# Nanobody swaps against holo-[acyl-carrier-protein] synthase

The target is holo-[acyl-carrier-protein] synthase from the Terrabacteria group.

Target sequence: MDIKGIGIDLVEIARIERAITRHDNFVSRVFSSRERERCERSSRPGRRYAACFAAKEAASKALGTGVRGFGLREVEMLEDELGRPILVLSGKAGETAERRGITEIMVSVSHSGELAVAIAQAVG

Starting nanobody, numbered sequentially rather than by an antibody scheme: ELQLVESGGGLVQAGGSLTVSCAASGFSVSTNMVGWSRQAPGKERELVAGIFLGDIIKYADTVKGRFTISRDNAKNTLYLQMNSLKPEDTAMYYCARIEADNALGEIDFYWGQGTQVTVSG

All structures and outcomes here come from computation, and none from experiment.

1. Carrying N102F in CDR3, the binder is predicted to bind far better than the starting design. The asparagine lies against target M106 and hydrogen-bonds to target S108. The phenylalanine gives up that bond but spreads across target M106, V107, S108, I119 and Q121, and covering this partly hydrophobic strand surface probably explains the gain. Among other adjustments, binder A100 reaches target I119 and binder L53 leaves target Q121. This candidate becomes the working design.

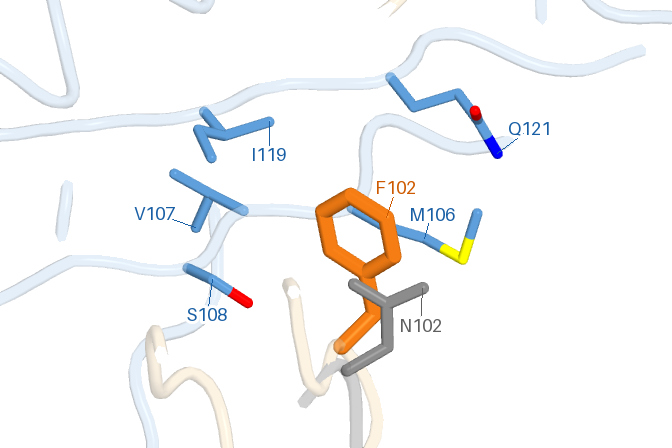
N102F with target M106, V107, S108, I119 and Q121, showing the old side chain in gray, the new one in orange and target residues in blue. Each close-up shows one of several predicted models, with close polar atoms joined by dashes; the text follows the consensus of the predictions, so the two can differ.

2. The I107M and F109N mutant looks like a large step backward in the prediction. In the working design, binder I107 rests on target S108, V109, S110, V117 and I119, while binder F109 only grazes target S110. The candidate cannot be placed reliably, so its contacts are unknown. A flexible methionine may fit less well than a branched isoleucine, but either swap could be responsible. Both are dropped.

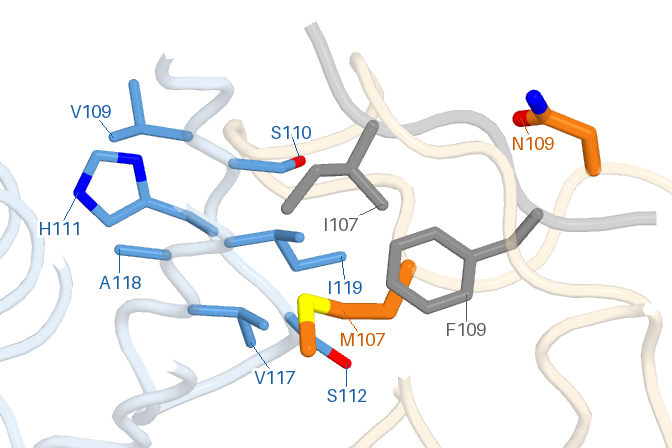
I107M and F109N, laid onto the earlier design's pose, with target V109 to S112 and V117 to I119.

3. Once F102N and L104A are made, the binder is expected to grip far more loosely than the working design does, and no dependable pose emerges. Binder L104 only brushes target R84 and P85, so losing the broad contact of binder F102 is the likelier cause, though the alanine may contribute. Neither swap is kept.

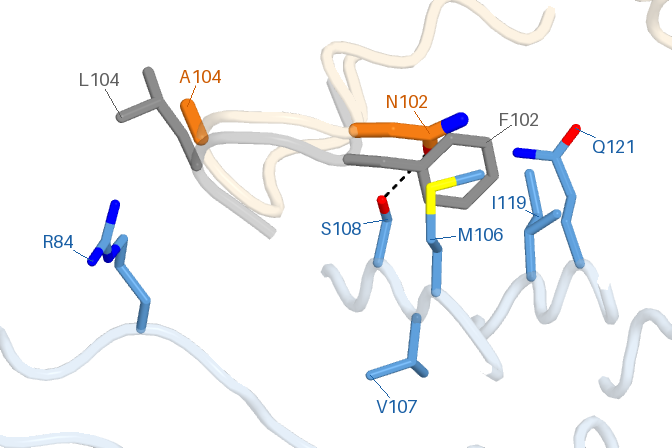
F102N and L104A with target R84, M106, V107, S108, I119 and Q121.

4. Change: K58Q and A103Q. Predicted effect on the binder's hold: far looser. In CDR2, binder K58 lies along target I8 and L10, close to the like-charged target K61; glutamine instead hydrogen-bonds to the backbone of target I6. Binder Q103 gains a backbone hydrogen bond to target R84, but the binder shifts and its framework L47 loses a backbone bond to target S112. The lysine's packing may outweigh its charge repulsion, although the swaps are not separated. Both are discarded.

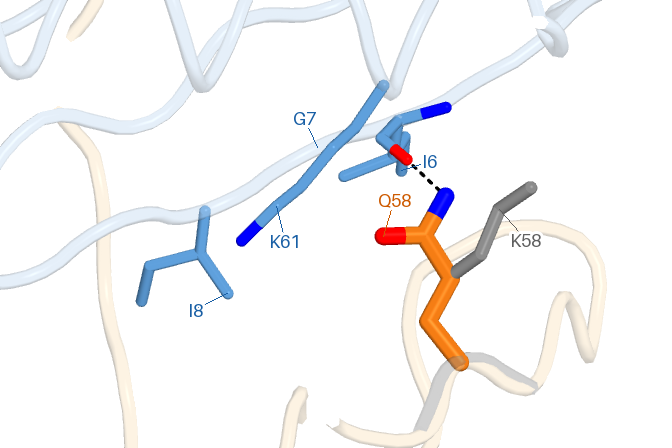
K58Q, with the old binder laid onto the new pose, beside target I6, G7, I8 and K61.

5. The A103S variant's modelled engagement with the target likely remains steady. Binder A103 makes only glancing contact with target R84, and the serine forms a backbone hydrogen bond to it. That bond brings no evident benefit, so alanine stays.

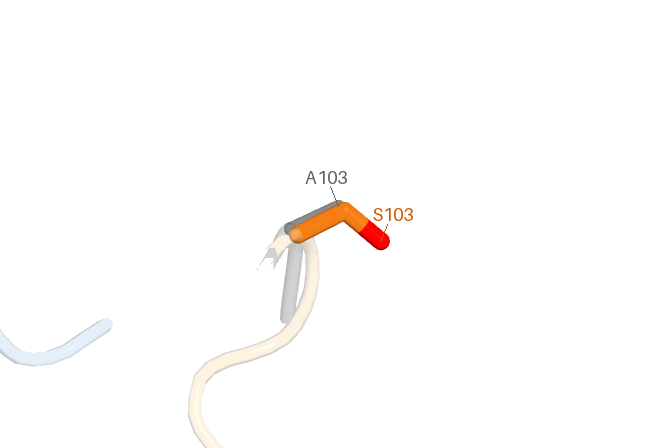
A103S, with no target residue near enough to be drawn.

6. The I107Y variant's predicted affinity falls sharply. Isoleucine sits against the target's strands at S108 to S110, V117 and I119, whereas the tyrosine candidate finds no reliable placement. A large ring with a polar hydroxyl is plausibly hard to accommodate there. The working design keeps I107.

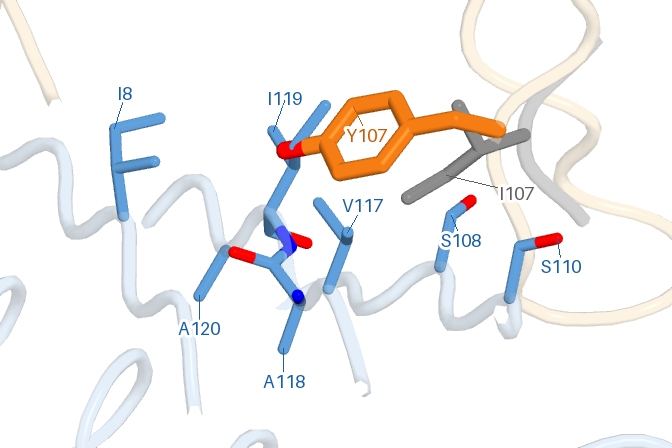
I107Y, laid onto the earlier design's pose, with target I8, S108, S110 and V117 to A120.

7. Carrying I107F, the binder is computed to bind far worse than the working design. Phenylalanine touches the same target residues as isoleucine and adds target A118. However, binder F52 and A100 both come off target I119, and binder E46 leaves target G113. The ring seems to make room at its neighbours' expense, which suggests that bulk is a problem even without a hydroxyl. The swap is rejected.

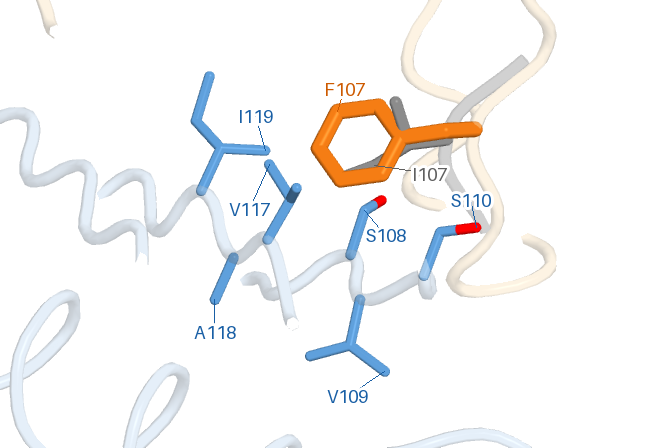
I107F with target S108 to S110 and V117 to I119.

8. Honestly, the L104E mutant looks like a wash in the model. Leucine and glutamate alike only skim target R84 and P85, and no salt bridge to the arginine appears. Binder D61 loses contact with target E12 at no apparent cost. The working design is unchanged.

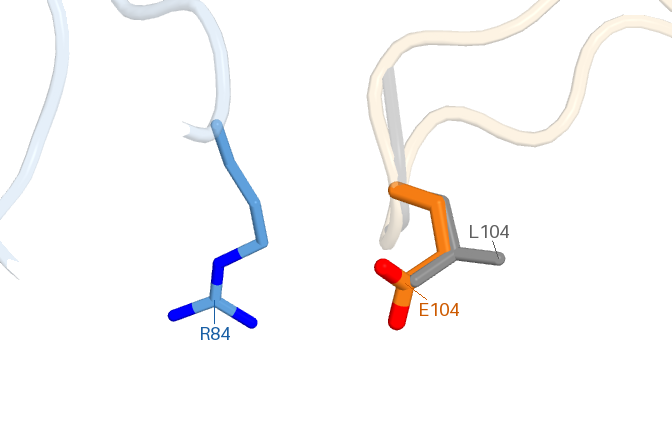
L104E with target R84.

9. Once L104R and E106T are made, the binder is predicted to grip more tightly than the working design does. Binder R104 stays at the fringe of target R84 and P85, and binder T106 keeps the glutamate's backbone hydrogen bond to target S108. Next door, binder I107 gains a backbone hydrogen bond to target S110. A less negative CDR3 or a better-seated loop might help, but the swapped residues' own contacts do not explain the gain, and neither can be credited alone. Both swaps join N102F in the working design.

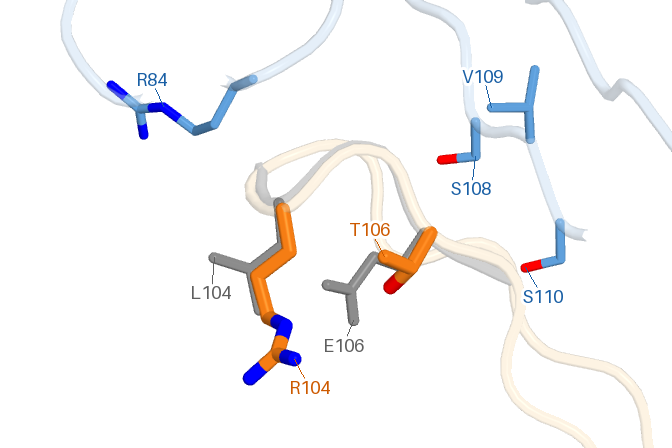
L104R and E106T with target R84, S108, V109 and S110.

10. Change: T106S. Computed effect on the binder's hold: neither tighter nor looser. Serine preserves the backbone bond to target S108, while the bond from binder I107 to target S110 disappears. Neither the lost bond nor threonine's methyl group therefore seems essential. The working design retains T106.

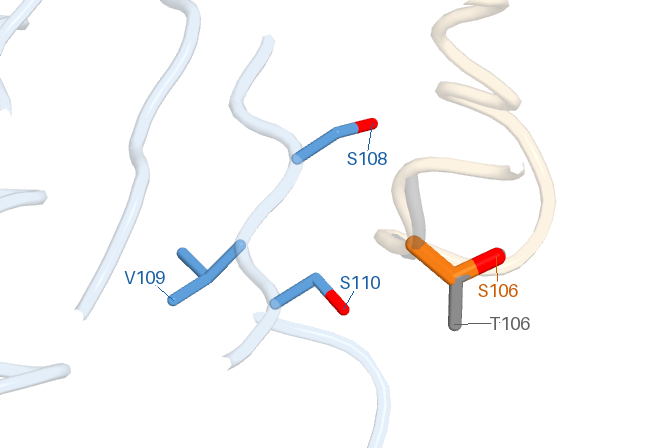
T106S with target S108, V109 and S110.

11. With D55G and A103S, predicted engagement with the target likely holds steady. Binder position 55, in CDR2, has no lasting target contact as either residue. Here binder A103 has a backbone hydrogen bond to target R84, which fades to a light touch with serine, and binder I107 again loses its bond to target S110. These bonds appear to come and go with little consequence. Neither swap is carried forward.

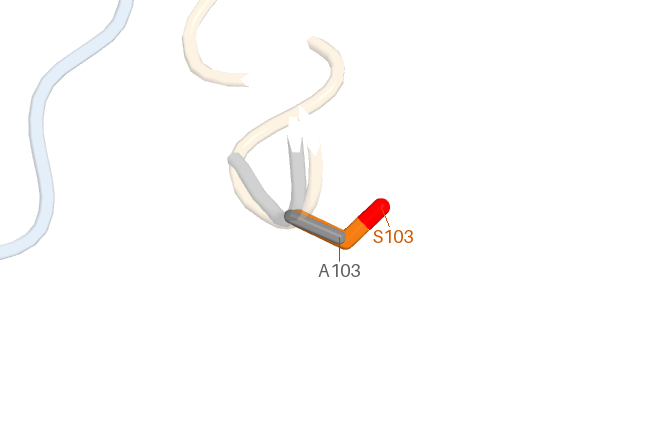
A103S, with no target residue within drawing distance.

12. The T106Q variant's computed affinity is maintained. Glutamine makes the same backbone hydrogen bond to target S108 as threonine and serine, suggesting that this binder position works mainly through its main chain. Threonine stays.

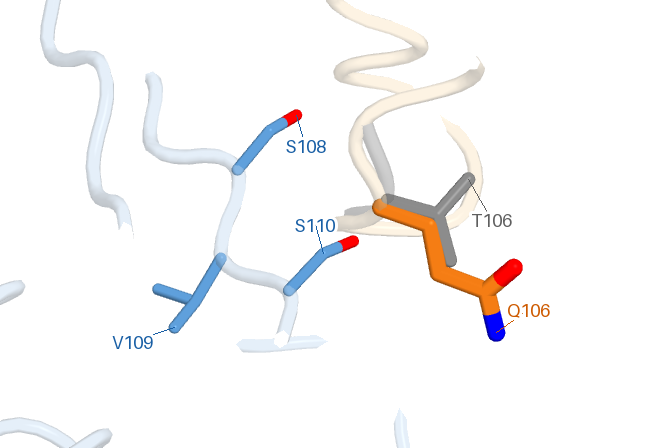
T106Q with target S108, V109 and S110.

13. Carrying F52L and G105M, the binder is expected to bind far worse than the working design. Binder F52 covers target I8, L10 and I119, of which leucine reaches only L10. Binder G105 pairs backbone to backbone with target V109; methionine trades this for a backbone bond to target S108 and packing across target M106 to S108 and I119 to Q121. The pose moves, and binder R45 and L47 lose their backbone bonds to target G113 and S112. A side chain in glycine's place may push the loop out of register, though the lost aromatic ring could matter as much. Both swaps are dropped.

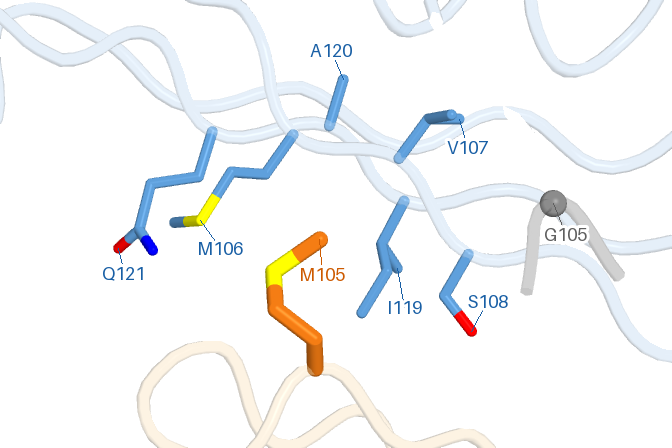
G105M, with the old binder laid onto the new pose, beside target M106 to S108 and I119 to Q121.

14. The I107V mutant looks like a wash by prediction. Valine no longer presses against target S110 and V117, but still meets target S108, V109 and I119 and keeps the backbone bond to S110. A slightly smaller branched side chain apparently suffices, though with nothing gained the working design keeps isoleucine.

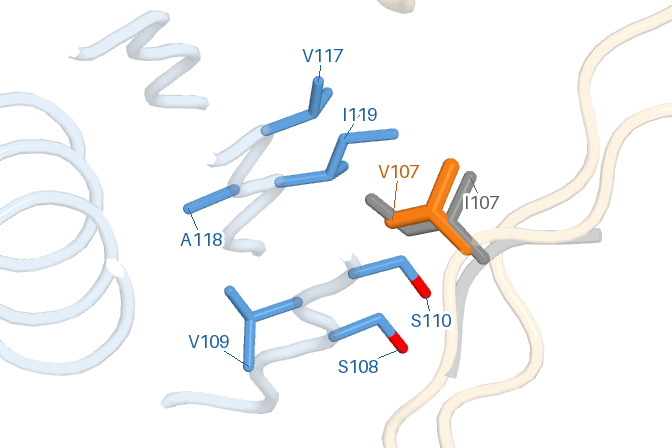
I107V with target S108 to S110 and V117 to I119.

15. Once I107F is made, now alongside binder R104 and T106, the modelled grip is looser than the working design's. The ring again adds target A118 while binder F52 and A100 lose target I119, and the backbone bond to target S110 also goes. The same losses at I119 in both backgrounds support crowding as the cause. The swap is not kept.

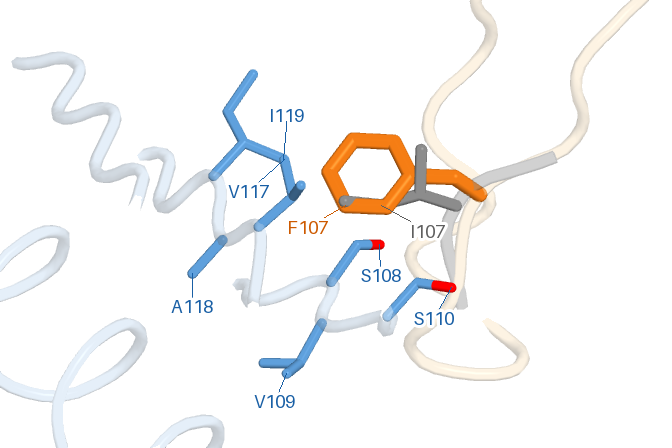
I107F beside target S108, V109, S110, V117, A118 and I119.

The best design overall is candidate 9, which carries N102F, L104R and E106T. It is predicted to bind far better than the starting design, and its interface is modelled with confidence.

Final sequence: ELQLVESGGGLVQAGGSLTVSCAASGFSVSTNMVGWSRQAPGKERELVAGIFLGDIIKYADTVKGRFTISRDNAKNTLYLQMNSLKPEDTAMYYCARIEADFARGTIDFYWGQGTQVTVSG

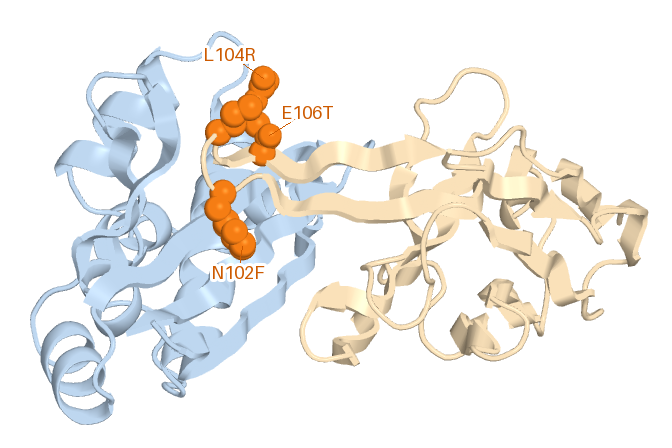
The whole final complex, with the target in pale blue, the binder in pale orange and the side chains that differ from the start as orange spheres.

The predictions favor a binder that covers the target's strands with well-fitted hydrophobic side chains. The clearest gain comes from phenylalanine at binder position 102, over target M106 to S108, I119 and Q121. Binder position 107 suits a compact branched residue, isoleucine or valine. In CDR2, binder F52, L53, I56 and K58 together cover target I6, I8, L10 and I119. Backbone hydrogen bonds complete the interface, tying CDR3 to target S108 to S110 and framework R45 and L47 to target G113 and S112.

The predictions leave more freedom at binder positions 55, 104 and 106, with R104 and T106 favored as a pair and serine or glutamine doing about as well at 106. Binder position 103 accepts alanine or serine. The clearest thing to avoid is an aromatic ring at binder position 107. Replacing binder F52, K58, G105 or F109 also calls for caution, although each fares poorly only in combination with another swap.